A minibinder for a PilZ domain-containing protein from Stutzerimonas

Our target was this PilZ domain-containing protein: MSDERRQQQRLPIPVTLEVFDASSGERLGRVVDLSLGGFMLLSEQPQTEGAHRCRITRIPPSVGLEELILGTECLWSRAGADDRHHWSGFHFDDLDEAQHLHLQALLECFSHTP

Our starting binder was this 66-residue sequence: QKKKLKKKLKKLSKEERKEIYREIYQDRADVLEKQAKENGGYPFIFKGLNPDGQKFFDDNLEKYLQ

Backbone model:
Amino acid sequence: MSDERRQQQRLPIPVTLEVFDASSGERLGRVVDLSLGGFMLLSEQPQTEGAHRCRITRIPPSVGLEELILGTECLWSRAGADDRHHWSGFHFDDLDEAQHLHLQALLECFSHTP
Amino acid sequence: QKKKLKKKLKKLSKEERKEIYREIYQDRADVLEKQAKENGGYPFIFKGLNPDGQKFFDDNLEKYLQ
């Protein structure tokens, strides 16, 4: 079996986006997957379903943002297969125009061609 | 066509869109866990951000709009 068929997905981009609760200052976890509609968080604790105001940090300097603060809703949280981490899915609330542009700029940072 | 599917998504209520995202992120987590298993476990995930989140959504949107 060829490596090409086993690795159709690209390798992870060496970017570590950290997420904090904007109200409490608590670190929630790291972003492991990002799209225009939301993100997936990996953490060492389960997340509570419902509204979260999230502060996304460690944004690459090339994006031109130190942080991105967005209203979100945690849709679910579940234990991972390693019995140590938890996966959580977050959906972005309706974004204003500036927030949408900032999110697009962040996503464009990861749209590299080989 | 993906353009028509994205327009259909925008016409949905906020709650209907959230349900689609609930489903897609659970399916996406399953994909990422399989990738980790095949590549040495969770250390693979901790190498960084997965590059295909938006692509996964775009490629599978029709399924979630059924």
């Amino acid at each position: 079996m060829s490596d090409e068929r086993r690795q159709q997905q690209r390798l992870p981009i060496p970017v570590t986006l950290e997420v904090f609760d904007a109200s409490s200052g608590e670190r929630l976890g790291r972003v492991v997957d990002l799209s225009l509609g939301g993100f997936m968080l990996l953490s060492e604790q389960p997340q509570t379903e419902g509204a979260h105001r999230c502060r996304i940090t460690r944004i690459p300097p090339s994006v031109g943002l130190e942080e991105l603060i967005l209203g979100t809703e945690c849709l679910w949280s579940r234990a991972g297969a390693d019995d140590r981490h938890h996966w959580s899915g977050f959906h972005f609330d309706d974004l204003d125009e500036a927030q949408h542009l900032h999110l697009q700029a962040l996503l464009e940072c990861f749209s590299h061609t080989p | 066509q993906k353009k028509k599917l994205k327009k259909k998504l925008k016409k949905l209520s906020k709650e209907e869109r959230k349900e689609i995202y609930r489903e897609i992120y659970q399916d996406r987590a399953d994909v990422l866990e399989k990738q980790a298993k095949e590549n040495g476990g969770y250390p693979f995930i901790f190498k960084g951000l997965n590059p295909d989140g938006q692509k996964f959504f775009d490629d599978n949107l029709e399924k979630y709009l059924q």

Let us begin with the site. On the target's strands, Met40, Leu42, Leu75, Trp76 and Trp87 formed a largely hydrophobic surface, bordered by the charged Asp33, Glu73, Arg78 and Asp94. The binder's second helix lay across it. Its third helix and the following loop reached target Val32 and the stretch from Arg10 to Val15, while its fourth helix met target Ser35 and Leu36.

All structures and binding outcomes here were computed predictions, and none was measured in an experiment. Each mutant was made from the baseline, the best binder up to that point, and compared with it.

1. We began in the binder's third helix with Tyr42 to His. The tyrosine lay against target Leu42, Asp82, His85 and Trp87, and hydrogen bonded to Trp87 and the Ala81 backbone. The substitution was predicted to be unfavorable for binding. Histidine only grazed target His85, and binder Ile45 lost its packing too. The smaller ring probably could not fill the same space.

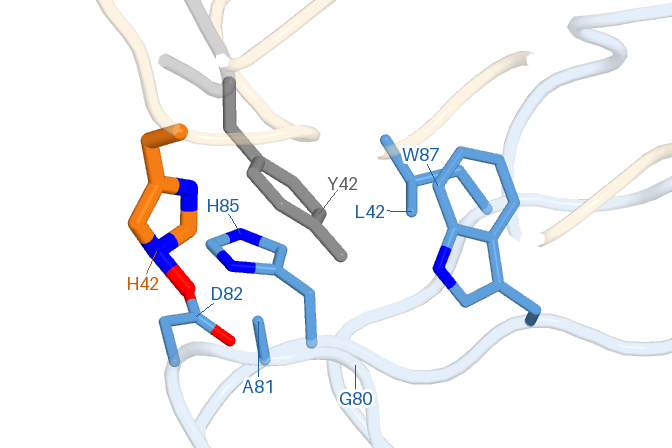
Binder Tyr42 to His, with the old side chain gray, the new one orange, and target residues including Leu42, His85 and Trp87 blue. These views use one predicted model apiece and draw its polar contacts as dashes; the text counts only contacts that most of the models share.

2. Next came Gln26 to Asn and Val31 to Pro, in the binder's second helix. The glutamine rested on target Trp76, and the valine had no lasting target contact. With both substitutions, the complex was expected to be less stable. Asn26 kept that packing and hydrogen bonded to target Arg78, but other contacts along the helix disappeared. Proline, which lacks a backbone amide hydrogen, may have disturbed the helix.

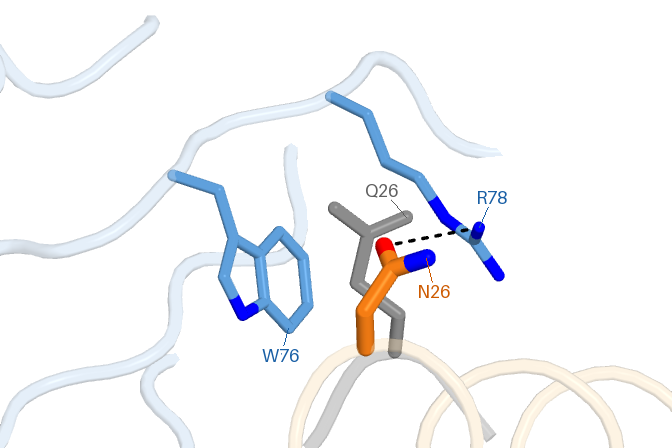
Binder Gln26 to Asn, beside target Trp76 and Arg78.

3. This mutant combined Ala29 to Tyr with Gln54 to Ser. The alanine, in the second helix, sat against target Met40 and Trp87. The glutamine, in the fourth, touched target Ser35 and hydrogen bonded to the Leu36 backbone. In our computational screen, the pair was predicted to weaken binding greatly. Tyr29 additionally reached target Trp76 and Arg78, Ser54 lost contact, and the binder shifted. Crowding by the ring, the shorter reach of serine, or both could have been responsible.

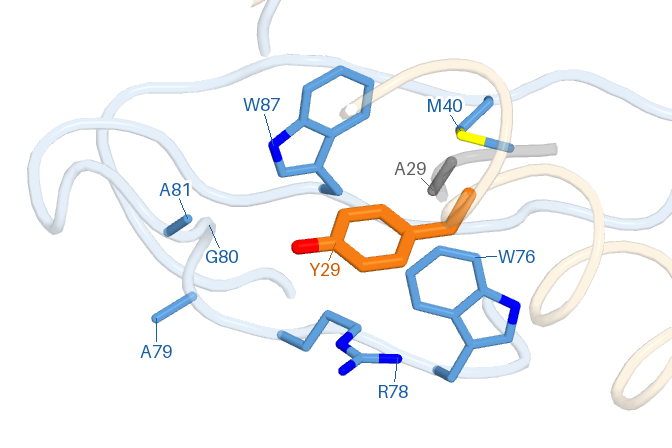
Binder Ala29 to Tyr, among target Met40, Trp76, Arg78 and Trp87.

4. Glu33 to Leu came with Gln54 to Glu. Binder Glu33, in the second helix, touched target Gly80, Ala81 and Trp87 and hydrogen bonded to the Ala81 backbone, while the glutamine met target Ser35 and Leu36. The combination was modelled as highly unfavorable for binding. Leu33 retained only target Trp87, whereas Glu54 kept the glutamine's contacts. Leucine's inability to make that hydrogen bond, or the new charge at position 54, may have been costly.

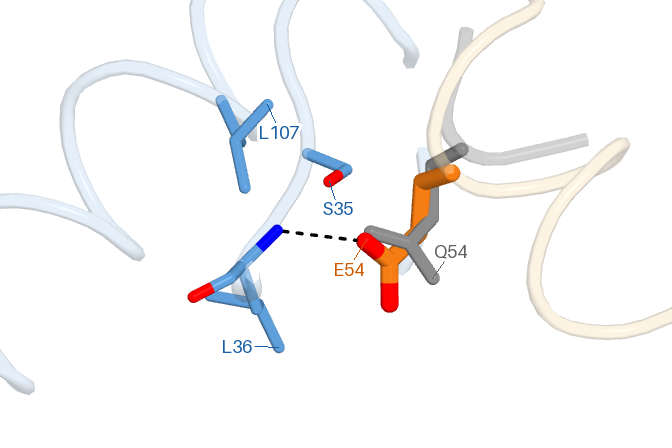
Binder Gln54 to Glu, near target Ser35, Leu36 and Leu107.

5. Glu33 to Lys was paired with Pro51 to Asn. The glutamate held the target loop at Ala81, and the proline, in the binder's loop, lay on target Arg10, Leu11 and Ile13. Once the binder acquired both, the modelled complex was less stable. Lys33 kept only target Trp87, and Asn51 turned to target Phe110 and Ser111. Like leucine, lysine lost the bond to target Ala81, a plausible shared cause, though neither was tried alone.

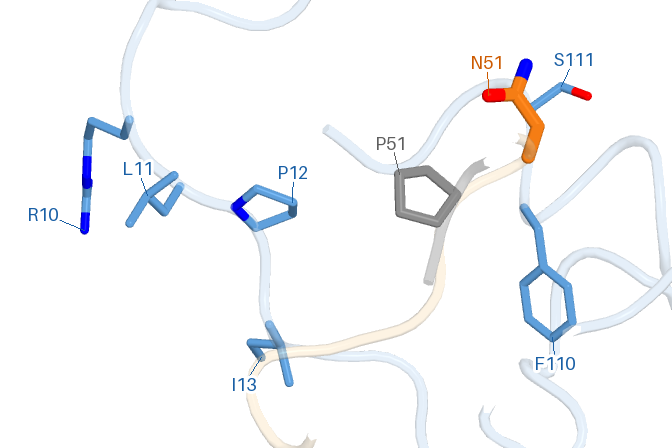
Binder Pro51 to Asn, with target Arg10, Leu11, Ile13, Phe110 and Ser111.

6. Here we had Phe44 to Met, in the third helix, and Gly53 to Thr, in the fourth. The ring rested on target Leu11 and Pro12, and the glycine skimmed target Asp33, Leu34 and Ser35. Our screen predicted weaker binding. Thr53 hydrogen bonded to target Asp33 and packed against Leu34, but Met44 made no lasting contact and binder Lys47 left target Pro12. The new bond apparently did not offset the lost packing.

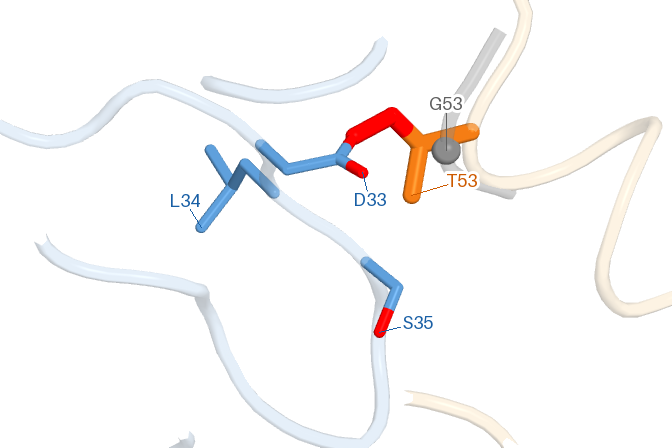
Binder Gly53 to Thr, beside target Asp33, Leu34 and Ser35.

7. Tyr21 to Trp enlarged a second-helix ring that lay on target Gly37 and His91. It was predicted to be roughly neutral for binding, and the baseline stood. Tryptophan kept both contacts and added target Ser35, suggesting that either aromatic ring could cover this patch.

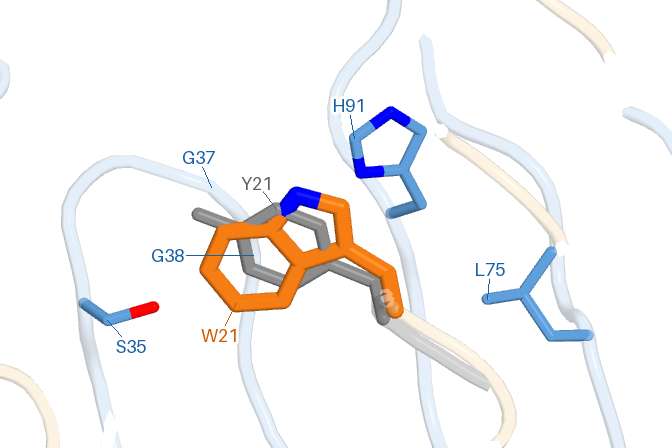
Binder Tyr21 to Trp, near target Ser35, Gly37 and His91.

8. Tyr42 to His returned, now with Gly53 to His. The tyrosine nestled among target Leu42, His85 and Trp87, and the glycine lay lightly beside target Asp33. With both histidines, the complex was expected to be much less stable. His53 hydrogen bonded to target Asp33, but His42 lost the target and the binder moved. Since His42 alone had cost less, the bulk at position 53 probably added to the damage.

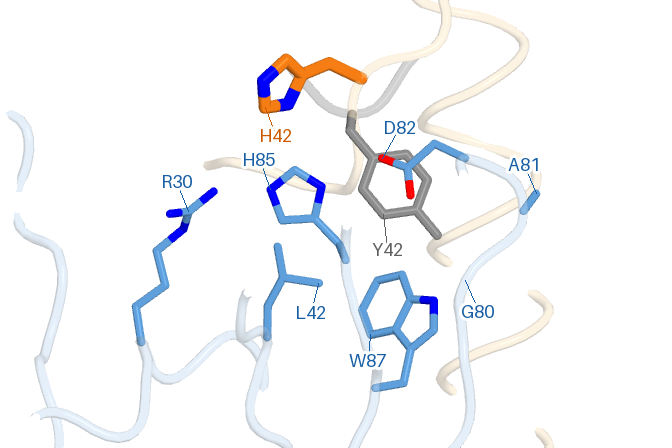
Binder Tyr42 to His, with target Arg30, Leu42, His85 and Trp87.

9. Phe44 to Leu was joined by Asn50 to Ser, in the binder's loop. The ring touched target Leu11 and Pro12, and the asparagine's backbone hydrogen bonded to that of target Val32. The pair was predicted to weaken binding. The binder shifted, leaving Leu44 just brushing target Thr16 and Arg30, and Ser50 just brushing target Ser111. Binder Ile45 also lost its packing, so the whole segment may have been unseated.

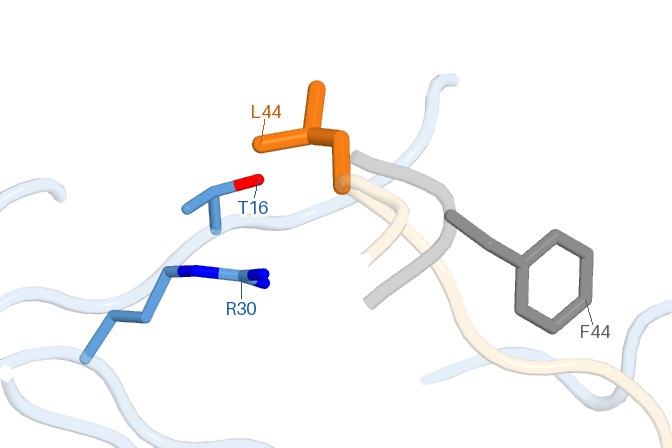
Binder Phe44 to Leu, near target Thr16 and Arg30, with the old binder overlaid on the new pose.

10. Then came Tyr42 to Arg with Asp52 to Tyr. The original tyrosine hydrogen bonded to target Ala81 and Trp87, while the loop aspartate scarcely reached target Arg10. This was computed to be unfavorable for binding. In an altered pose, Tyr52 found target Asp3, Glu4 and Gln7, but Arg42 only grazed target Asp82. Arginine, like histidine, seemed unable to reproduce the tyrosine's fit.

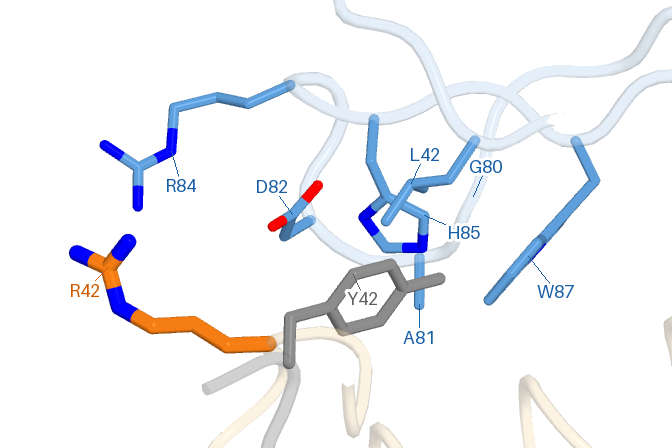
Binder Tyr42 to Arg, among target Leu42, Asp82, His85 and Trp87.

11. Phe57 to Val changed a fourth-helix residue with no persistent target contact. With this substitution, the complex was predicted to be more stable, and the mutant became the baseline. Valine hardly touched target Ser35, but binder Gln54 gained a backbone hydrogen bond with target Leu34, and binder Ala29 reached target Trp76. Perhaps the smaller side chain let the helices settle against the target.

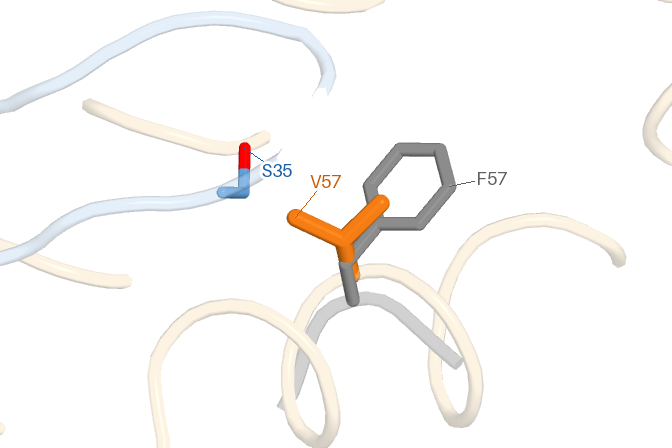
Binder Phe57 to Val, beside target Ser35.

12. Onto that baseline went Gln26 to Lys and Phe46 to Glu. The glutamine touched target Trp76 and hydrogen bonded to Arg78, and the third-helix ring lay on target Arg30, Leu42 and His85. Our screen predicted essentially unchanged binding, and neither was kept. Lys26 retained target Trp76, Glu46 lost contact, and a salt bridge from binder Asp52 to target Arg10 disappeared. The contacts did not explain why these losses cost so little.

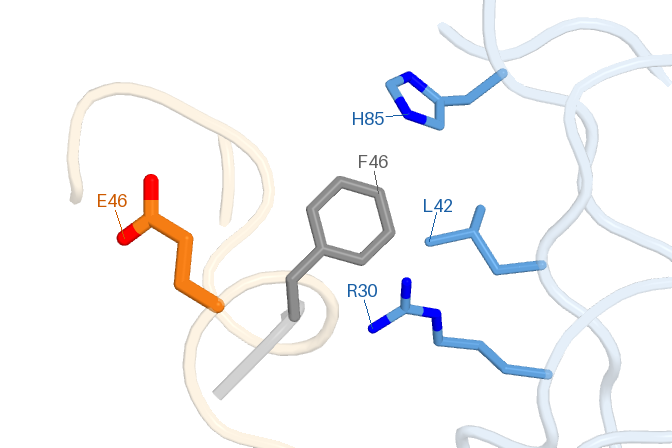
Binder Phe46 to Glu, with target Arg30, Leu42 and His85.

13. Phe44 to Leu reappeared with Leu49 to Phe. In this baseline, binder Phe44 had no lasting contact. Binder Leu49, in the loop, packed against target Val31, Val32, Asp33 and Phe110, and its backbone paired with target Ile13 and Val15. The mutant was predicted to be unfavorable for binding. Leu44 stayed out of contact, and Phe49 kept only target Val32. The ring probably fitted the leucine's pocket poorly, pulling the backbone away.

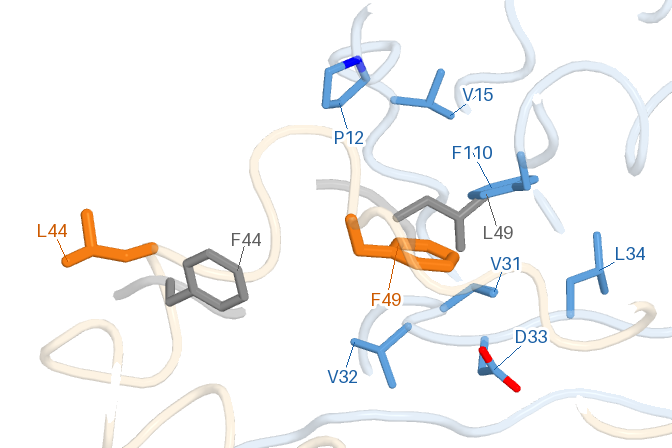
Binder Leu49 to Phe and Phe44 to Leu, with target Pro12, Val15, Val32 and Phe110.

14. Tyr25 to Phe came with Asn50 to His. The second-helix tyrosine lay on target Gly38, Phe39, Met40 and Trp76, hydrogen bonding to Ser35 and the Gly38 and Phe39 backbones. The asparagine's backbone paired with target Val32. With both substitutions, the complex was expected to be more stable, and both entered the baseline. Phe25 gave up those hydrogen bonds but reached target Leu75 and Gly89, while His50 kept its backbone bond and added target Pro12. Not having to bury a hydroxyl may have helped, as may the histidine's packing.

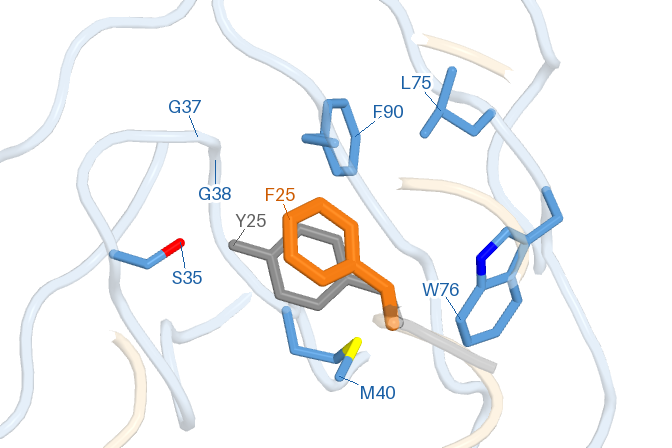
Binder Tyr25 to Phe, among target Ser35, Gly38, Met40, Leu75 and Trp76.

15. Lys2 to Leu was combined with Phe44 to Tyr. The first-helix lysine had no regular target contact, and the ring now rested on target Pro12. In our screen, the pair was predicted to strengthen binding, and both were carried forward. Leu2 remained off the interface and Tyr44 still lay on target Pro12, so the contacts left the gain unexplained.

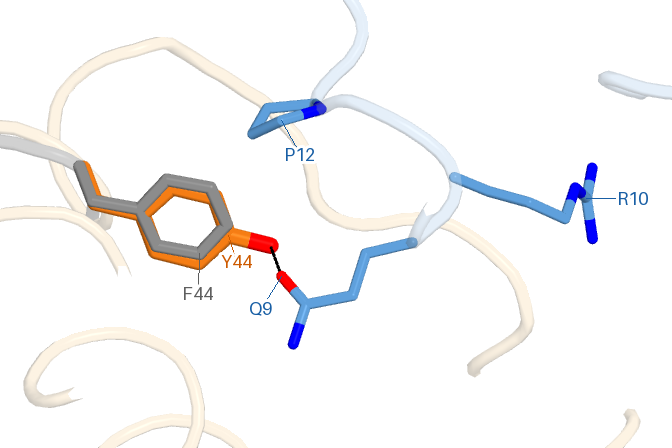
Binder Phe44 to Tyr, near target Gln9, Arg10 and Pro12.

16. Leu49 to Lys changed the loop residue that sat among target Val31, Val32 and Phe110 and paired with the Ile13 and Val15 backbones. It was predicted to be unfavorable for binding. Lysine merely brushed target His112, and binder Tyr44, Lys47 and His50 all left target Pro12. The hydrophobic pocket likely excluded the charge, loosening the neighboring residues.

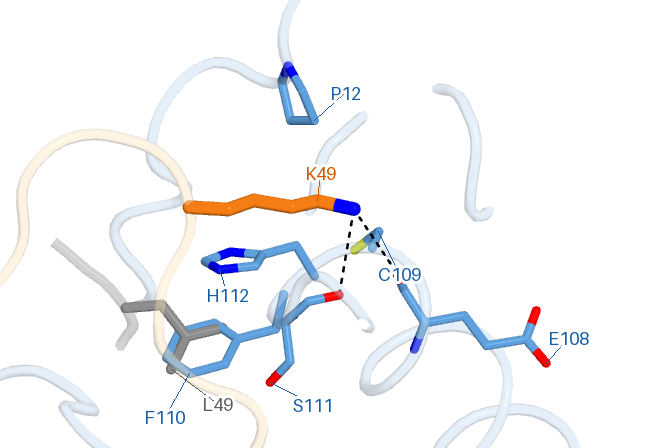
Binder Leu49 to Lys, near target Pro12, Phe110 and His112, with the old binder overlaid on the new pose.

17. Ala29 to Val was paired with Asp52 to Arg. The alanine sat on target Met40 and Trp87, and the aspartate formed a salt bridge with target Arg10. Once the binder acquired both, the modelled complex was far less stable. Val29 added target Trp76 and Arg78, Arg52 only skimmed target Asp33, and binder Leu49 lost its bond to target Ile13. Crowding at position 29, repulsion from target Arg10, or both may have contributed.

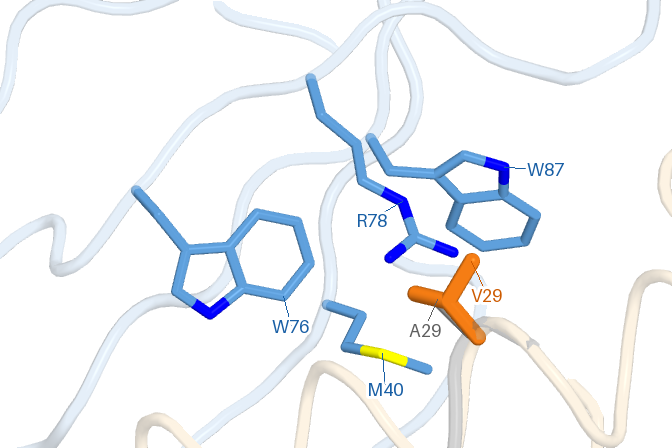
Binder Ala29 to Val, among target Met40, Trp76, Arg78 and Trp87.

The best design was therefore mutant 15, carrying Lys2 to Leu, Tyr25 to Phe, Phe44 to Tyr, Asn50 to His and Phe57 to Val. It was predicted to bind far better than the starting binder, and its interface was modelled with confidence.

Its sequence was: QLKKLKKKLKKLSKEERKEIYREIFQDRADVLEKQAKENGGYPYIFKGLHPDGQKFVDDNLEKYLQ

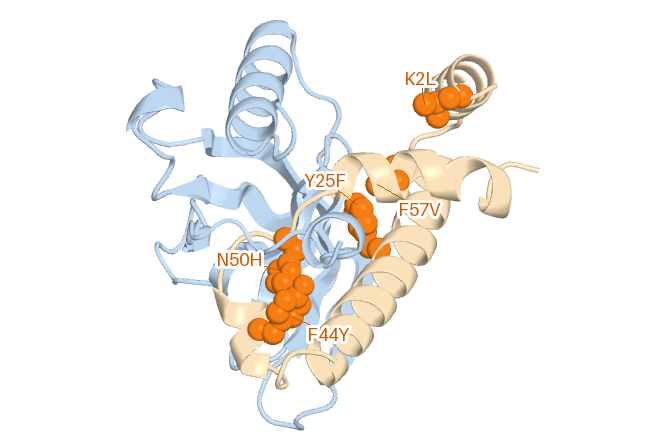
The whole final complex, with the target pale blue, the binder pale orange, and the side chains that differ from the start as orange spheres.

So what did this target want from a binder? The predictions most clearly favored keeping binder Tyr42, whose ring and hydroxyl suited the space beside target Trp87, and binder Leu49, an aliphatic anchor against target Val32 and Phe110. Along the second helix, they favored aromatic rings at 21 and 25 and, on the evidence of paired substitutions, a small alanine at 29 and a hydrogen bond acceptor at 33. Binder Gln54 stayed against target Leu36. Binder Arg17, Lys18, Arg28 and Asp30 complemented the charged rim, although they were never varied.

The predicted gains came from modest changes: a smaller residue at 57, Phe25 together with His50, and Tyr44 together with Leu2. The predictions argued against histidine or arginine at 42, and against a positive charge or a bulky ring at 49. More tentatively, they disfavored bulk at 29 or 53, arginine at 52, and proline within the second helix. New contacts were seldom worth having when the established anchors slipped.